# Substitutions in a nanobody against a GIY-YIG domain-containing protein

The target was a GIY-YIG domain-containing protein from Candidatus Marinimicrobia.

Target sequence: MKQGVVYILECSNGSFYTGVTNNLEERLNLHQRGLASKFTAGHRPVKLVWNSDEMNIDDTILLEKQIKGWRGEKKLALINEEYEKLPELARRYSFKNLNLSS

Starting nanobody, numbered sequentially along the chain: QVQLQESGGGLVQAGGSLRLSCKASGITLSDYETTWYRQAPGKERELVALINRDGDGNTVDSVKGRFTISRDNVQNTVYLEMNNLKPEDTAVYYCNAKSLLGDENYWGQGTQVTVSS

Predicted complex (target, then binder):
């Protein structure tokens, strides 16, 4: 029961917000209503541009922290699902939305 | 044992003020997202205000400028400051604390706020 997803929102000013949740639909609704974070509230509307598969809570926290530390090129690679450019993700985490069968 | 205890409700004239408190035991509220909800008779429970783990407090548009949510980490208490109260604010107000990933979800018993015209 301790599972979650990591997600990335694109804000109206072009910036990205990284967060975690166990209910993505509910969390996105809170962001759009300006309730989840002062940052996203000031840059609405927001758009969900990427999310992980469900994974355990420890991995969720670690992945969120890793993504928050990335510069724009890595964030864009993730958002565009260019996972071959992000080998650290494939080694550490099992993602159903990683397309390794190409 | 995790408990959330609301207090500060009561009967107040329109235009008046109240401060609701949600005191927690068994958890540290700064690790949780705390939400005030309210439920008027015959209506669905509705979100009123939310304060996140970083202390960013926000309110829904219908009470913006009148209600403020805040947290005192020393007292382990979240407050809802309600000013310029209106009869339509009459409801039972509930405190909710939810963990980062929502796997812990705690509710208080509620406190009645009644605003007379």
């Amino acid at each position: 029961m301790k599972q979650g997803v990591v997600y990335i929102l694109e804000c109206s000013n072009g910036s990205f917000y990284t967060g975690v949740t166990n209910n993505l639909e509910e969390r996105l609704n809170l962001h759009q209503r300006g309730l989840a974070s002062k940052f996203t509230a000031g840059h609405r509307p927001v758009k969900l541009v990427w999310n992980s598969d469900e994974m355990n809570i420890d991995d969720t926290i670690l992945l969120e922290k890793q993504i928050k530390g990335w510069r724009g090129e890595k964030k864009l690679a993730l958002i565009n699902e260019e996972y071959e450019k992000l080998p650290e993700l494939a080694r550490r985490y099992s993602f159903k939305n990683l397309n390794l069968s190409s | 044992q995790v408990q959330l205890q609301e207090s500060g409700g009561g009967l107040v004239q329109a235009g008046g003020s109240l401060r609701l408190s949600c005191k927690a035991s068994g958890i540290t509220l700064s690790d949780y997202e705390t939400t005030w909800y309210r439920q008027a008779p015959g209506k669905e429970r509705e979100l009123v205000a939310l304060i996140n783990r970083d202390g960013d407090g926000n309110t829904v548009d219908s009470v913006k400028g009148r209600f403020t949510i805040s947290r005192d980490n020393v007292q382990n208490t979240v407050y809802l400051e309600m000013n310029n109260l209106k009869p339509e604010d009459t409801a039972v107000y509930y405190c909710n604390a939810k963990s980062l990933l929502g796997d812990e979800n705690y509710w208080g018993q509620g406190t009645q706020v009644t605003v007379s015209s």

All structures and binding effects described here, however plausible, were computed rather than measured.

## Variant 1: T28I

Binder T28, in CDR1, had no steady contact with the target and was replaced by isoleucine. Relative to the starting design, T28I seemed to leave predicted complex formation about the same. I28 found no steady partner either, which probably explains the indifference. The substitution was not kept.

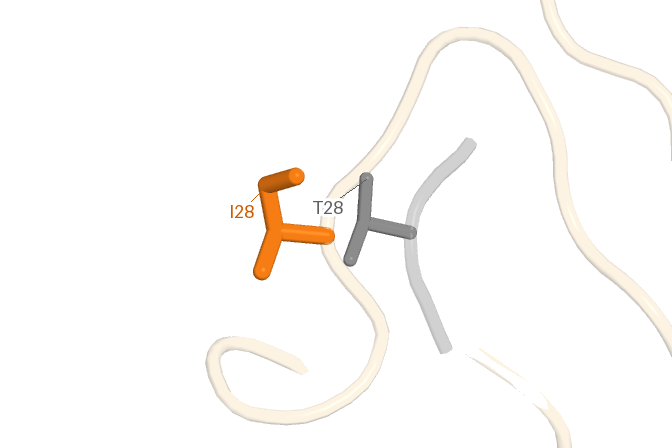
T28I, with the old side chain in gray and the new one in orange; target residues, blue in the close-ups, are too distant to appear here. The close-ups each come from a single predicted structure, whose polar contacts are dashed; some don't hold up in repeat predictions, and the text doesn't count them.

## Variant 2: N58Y

Binder N58, in CDR2, lay against target loop residues G34 and L35. With tyrosine in its place, predicted affinity slipped. The variant could not be placed confidently on the target, so there were no reliable contacts to explain the loss. N58 stayed.

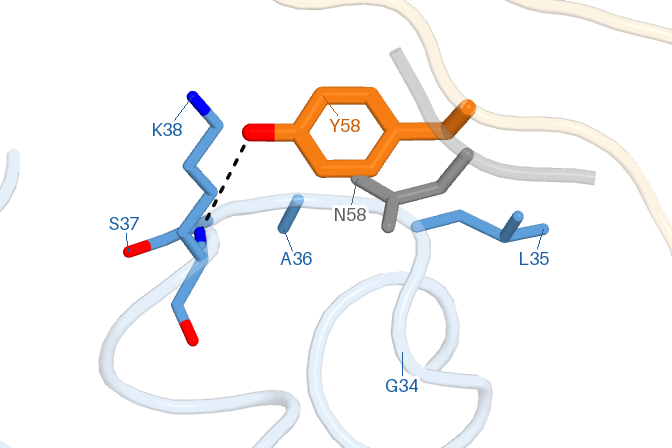
N58Y beside target residues G34 to K38.

## Variant 3: N58I

The same asparagine, next to target G34 and L35, became isoleucine. This substitution impaired predicted binding and was dropped. Again no trustworthy binding arrangement emerged. Isoleucine branches close to the backbone and may have been awkward here, though that remained a guess.

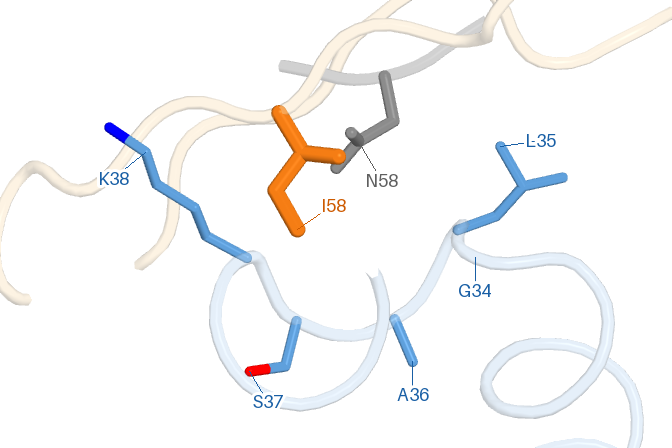
N58I with target G34, L35, A36, S37 and K38.

## Variant 4: L50E

Binder L50, in CDR2, rested on L30 in a target helix and was changed to glutamate. Relative to the best design so far, still the starting one, L50E seemed to disfavor complex formation in the prediction and was discarded. Its position on the target was uncertain. A charge beside a leucine may have lost its surrounding water without gaining a partner in return.

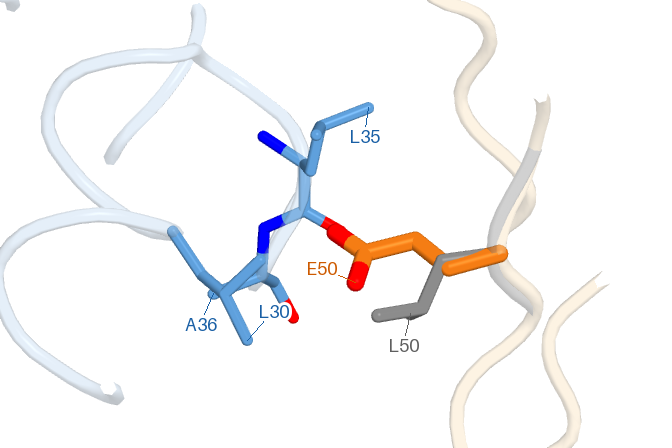
L50E, laid onto the earlier design's pose, with target L30, L35 and A36.

## Variant 5: D103W

Binder D103, in CDR3, only grazed target K2 and N22. When it became tryptophan, predicted affinity climbed steeply, and this variant became the best design so far.

W103 lay against target K2, Q3, N22 and I57 and hydrogen-bonded to the backbone of Q3. Its neighbors gained too: binder L101 added a backbone-to-backbone hydrogen bond with target N22 and reached target I61, while the backbone of binder G102 bonded to N22. Binder V60 lost its contact with target L35. The broad indole ring probably covered a surface that aspartate could scarcely reach, helping to seat the rest of CDR3.

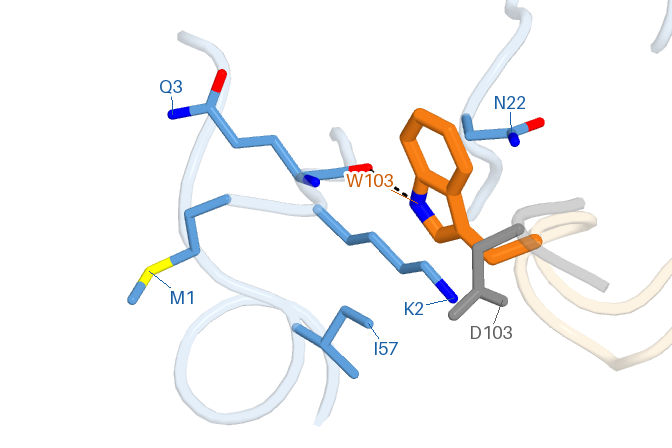
D103W with target M1, K2, Q3, N22 and I57.

## Variant 6: L50F

With W103 carried forward, binder L50, which touched target L30, was changed to phenylalanine. The substitution greatly impaired predicted binding and was rejected. No dependable model of the complex resulted, but the larger, rigid ring may have needed more room than the site offered.

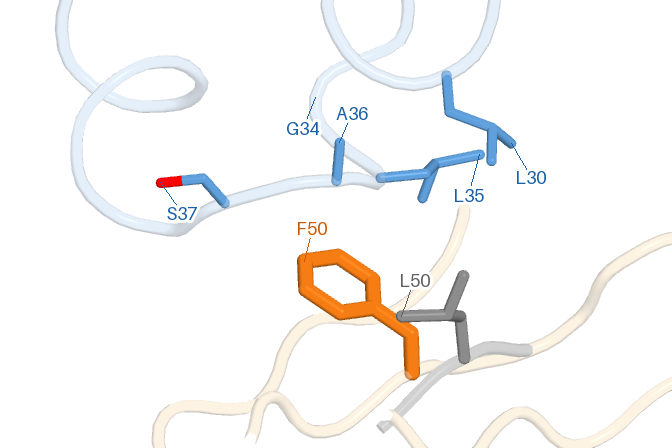
L50F near target L30 and G34 to S37.

## Variant 7: L101H

Histidine replaced binder L101, a CDR3 residue that nestled against target V20, T21, I57 and I61 and bonded through its backbone to N22. Relative to the best design so far, L101H seemed to strongly disfavor modelled complex formation, so leucine stayed.

H101 kept the backbone-to-backbone bond with target N22 and still touched helix residues I57 and I61, but no longer met strand residues V20 and T21. A flat, polar ring was probably a poor match for this largely hydrophobic site between strand and helix.

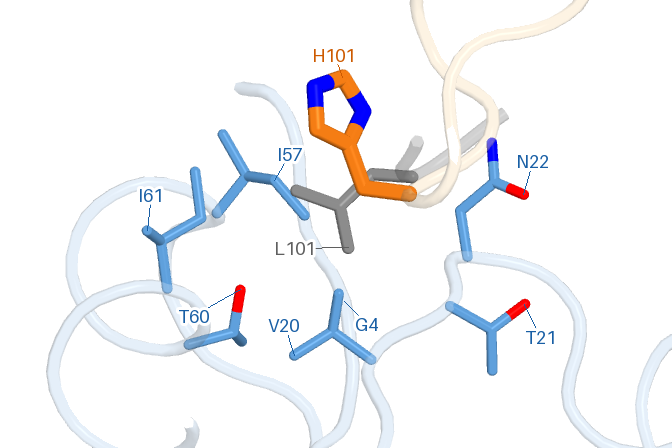
L101H among target G4, V20, T21, N22, I57, T60 and I61.

## Variant 8: N58M

Binder N58 now leaned only on target L35. With methionine substituted, predicted affinity climbed, making N58M/D103W the best design so far.

M58 stretched along target L35, A36 and S37. Binder framework residue L47 gained contact with target L35, while binder L50 lost its contact with target L30. The flexible, unbranched, nonpolar side chain probably followed the target loop more closely than the short, polar asparagine could.

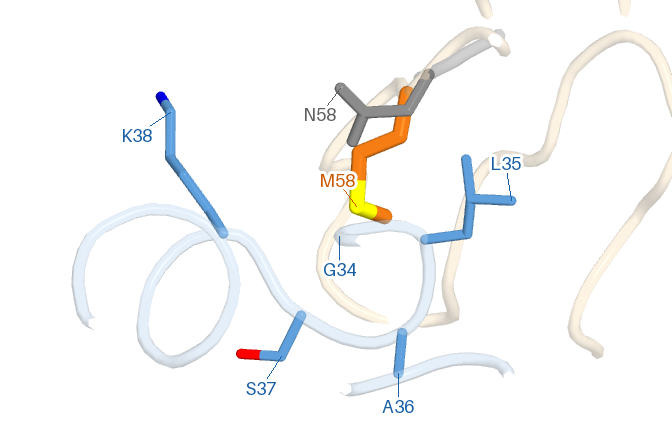
N58M alongside target residues G34 to K38.

## Variant 9: N52P

Binder N52, in CDR2, hydrogen-bonded to the backbone of target A36 and was exchanged for proline. This severely impaired predicted binding and was not pursued. P52 made no lasting target contact, and binder L47 came away from target L35. Proline cannot donate a hydrogen bond, and its ring may also have distorted CDR2.

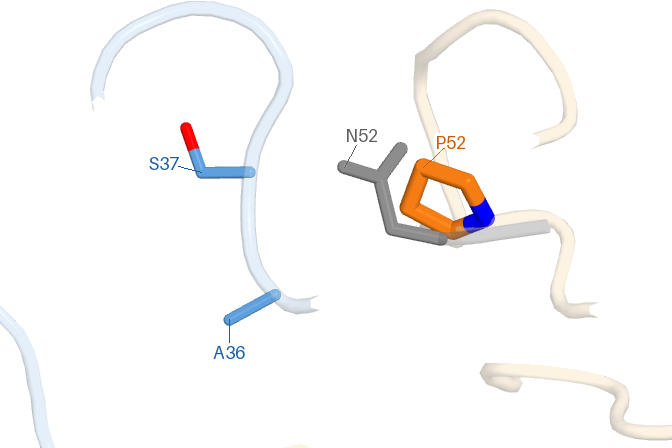
N52P with target A36 and S37.

## Variant 10: M58W

Binder M58, lying along target L35, A36 and S37, was enlarged to tryptophan. Compared with the best design so far, M58W was predicted to disfavor complex formation heavily, and methionine stayed.

W58 hydrogen-bonded to the backbone of target G34 and touched G34, L35, S37 and K38. However, it missed A36, and binder L47 lost target L35. The bulky ring may have shifted how the binder sat on the loop, at a cost that its new contacts did not repay.

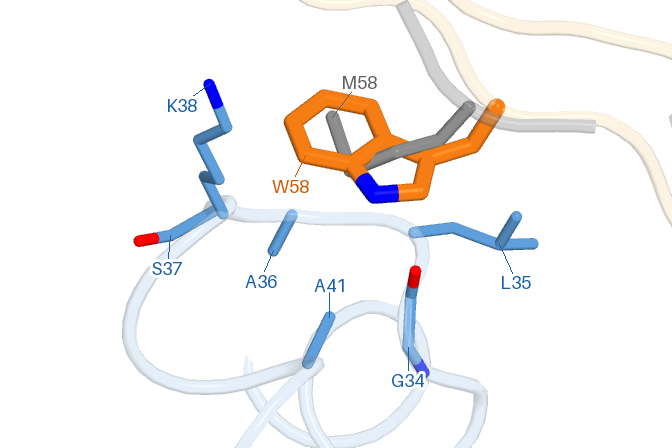
M58W with target G34 to K38 and A41.

## Variant 11: E33W

Binder E33, in CDR1, formed a salt bridge with R27 in a target helix. When it became tryptophan, predicted affinity fell sharply, and the variant was set aside. Its placement on the target was unreliable. Losing the charge pair was a likely cause, although the added bulk could also have contributed.

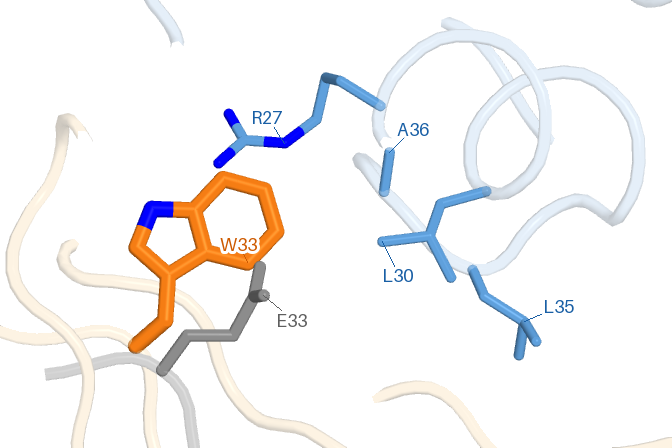
E33W with target R27, L30, L35 and A36.

## Variant 12: M58F

Phenylalanine took the place of binder M58 against target L35, A36 and S37. The substitution hardly moved predicted binding, so methionine was retained.

F58 kept those partners and added target K38, while binder L47 lost target L35, perhaps an even trade. An aromatic ring could therefore be tolerated here. The similar tyrosine had been tried before W103 was present, so its poorer result could reflect either its hydroxyl or the different background.

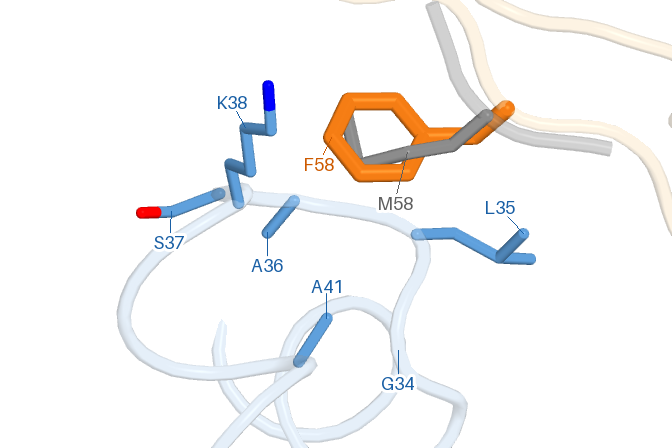
M58F with target G34 to K38 and A41.

## Variant 13: L50F in the N58M/D103W design

Binder L50, which by now only brushed target L35, was again changed to phenylalanine. Relative to the best design so far, L50F seemed to strongly disfavor predicted complex formation and was dropped.

F50 pressed on target A36, and binder M58 lost its contacts with target L35 and A36. The ring apparently crowded a useful neighbor off the loop, consistent with limited room at position 50.

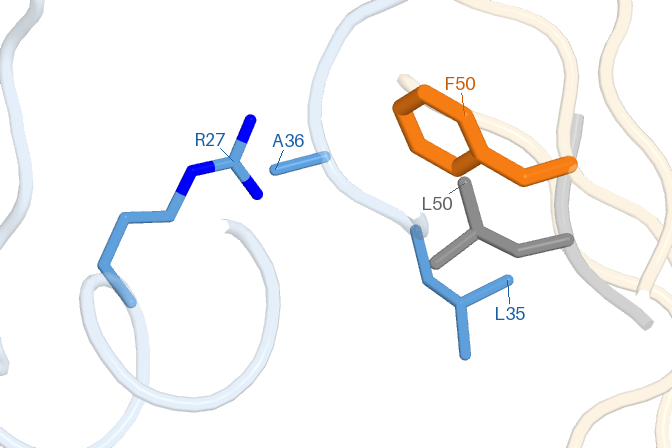
L50F with target R27, L35 and A36.

## Variant 14: N52G

Binder N52, hydrogen-bonded to the backbone of target A36, was cut back to glycine. With this substitution, predicted affinity slipped, and asparagine stayed. G52 had no persistent contact with the target. The missing bond was the likely cost, and added loop flexibility may have played a part.

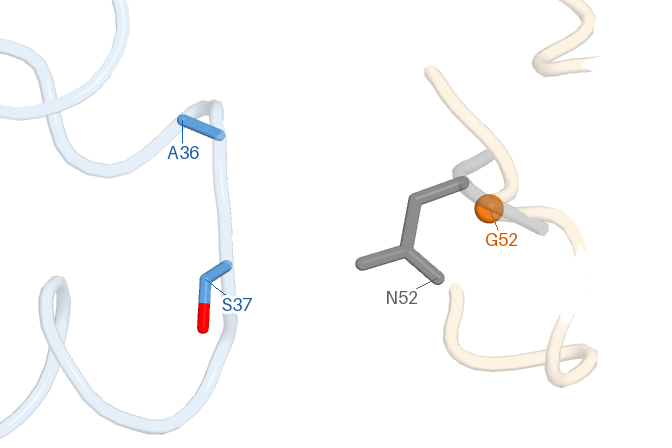
N52G with target A36 and S37.

## Variant 15: D56N

Binder D56, in CDR2, rested against target K38 and hydrogen-bonded to its backbone. Replacing it with asparagine greatly impaired predicted binding, so aspartate was kept.

N56 still touched K38 but lacked the hydrogen bond. Although the two side chains are almost the same size, a carboxylate is a stronger hydrogen-bond acceptor than an amide, and its negative charge probably also suited the nearby lysine.

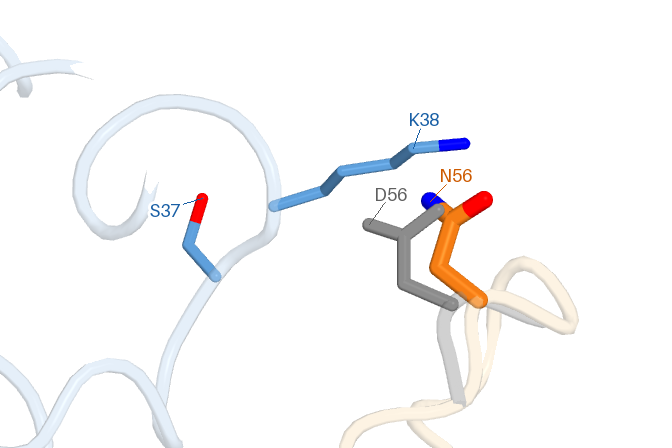
D56N with target S37 and K38.

## Variant 16: G102H

Binder G102, in CDR3, bonded through its backbone to target N22 and was changed to histidine. Against the best design so far, G102H was predicted to disfavor complex formation by a wide margin and was rejected.

H102 formed a hydrogen bond with target R27, but the surrounding network suffered. Binder K98 lost its salt bridge with target E26, binder L101 its backbone-to-backbone bond with target N22, and binder W103 its bond to target Q3. Glycine probably allowed a close approach or a backbone shape that histidine could not.

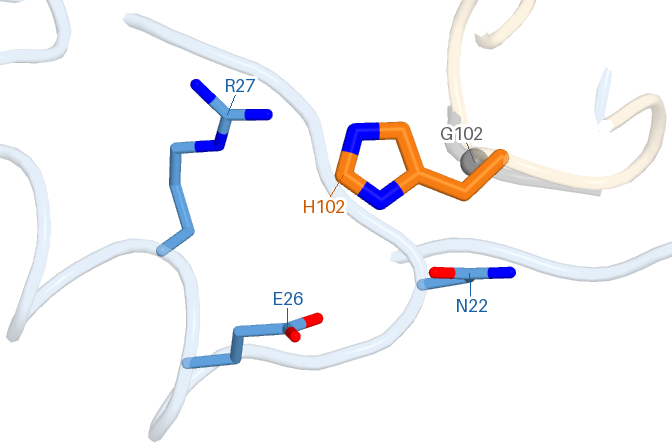
G102H with target N22, E26 and R27.

## Variant 17: N52Q

Binder N52, the hydrogen-bond partner of the target A36 backbone, was lengthened to glutamine. With N52Q in place, predicted affinity dropped steeply, and the variant was discarded.

Q52 still bonded to that backbone, but binder M58 lost contact with A36. The bond alone was evidently not enough: the extra methylene may have altered the spacing between CDR2 and the target loop.

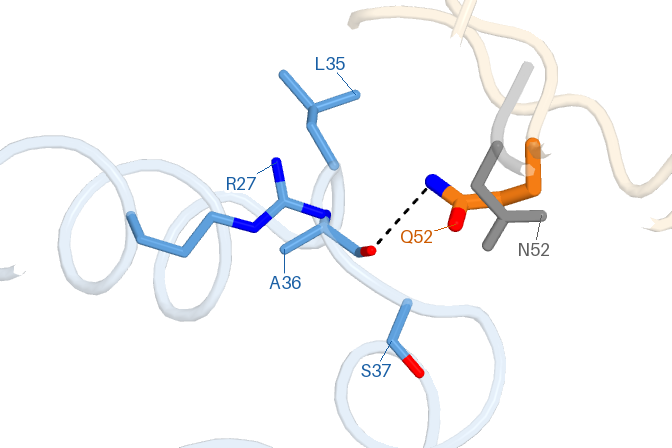
N52Q with target R27, L35, A36 and S37.

## Variant 18: L50V

Binder L50, in glancing contact with target L35, was shortened to valine. The substitution improved predicted binding and was carried forward.

V50 also only skimmed L35, so the contacts did not explain the gain. Given the glutamate and phenylalanine results, a compact nonpolar residue may simply have left its neighbors more room to settle.

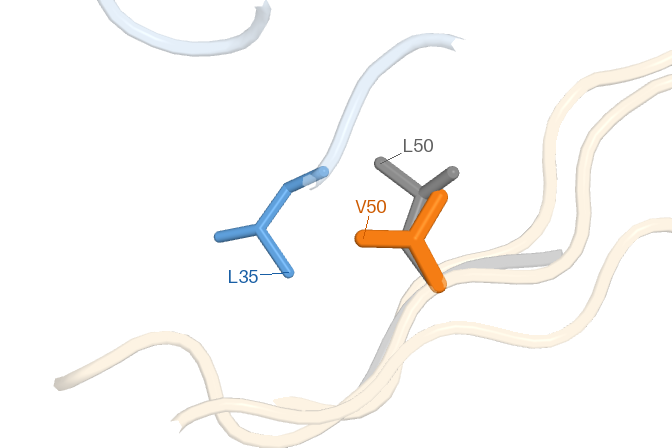
L50V with target L35.

## The final design: L50V/N58M/D103W

The best design overall combined L50V/N58M/D103W. It was predicted to bind far better than the starting nanobody, and its interface was modelled with confidence.

Final sequence: QVQLQESGGGLVQAGGSLRLSCKASGITLSDYETTWYRQAPGKERELVAVINRDGDGMTVDSVKGRFTISRDNVQNTVYLEMNNLKPEDTAVYYCNAKSLLGWENYWGQGTQVTVSS

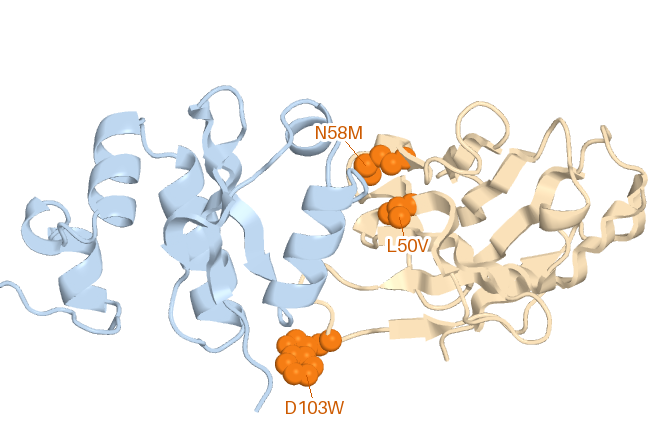
The whole final complex, with the target in pale blue, the binder in pale orange and the side chains that differ from the start as orange spheres.

## What this target wants from a binder

In CDR3, the predictions favored hydrophobic side chains around a glycine. Binder L100 lay on target V20, L101 spanned target V20, T21, I57 and I61, and W103 covered target K2, Q3, N22 and I57. The backbones of binder L101 and G102 bonded to target N22. Histidine was disfavored at both 101 and 102.

Along the target loop from L35 to K38, they favored methionine at binder position 58, with phenylalanine about equal, and short hydrogen-bonding side chains nearby: asparagine at 52 and aspartate at 56. Binder position 50 did best with a small nonpolar valine. Binder L47 and V60 touched target L35, while binder E33 and K98 paired with target R27 and E26, respectively; of these binder residues, only E33 was varied.

The predictions argued against glutamate or phenylalanine at binder position 50, tryptophan at 33 or 58, loss of the charge at 56, and proline, glycine or glutamine at 52. Tyrosine and isoleucine at 58 were also disfavored, at least in the starting design. A new contact often failed to pay when neighboring residues lost theirs.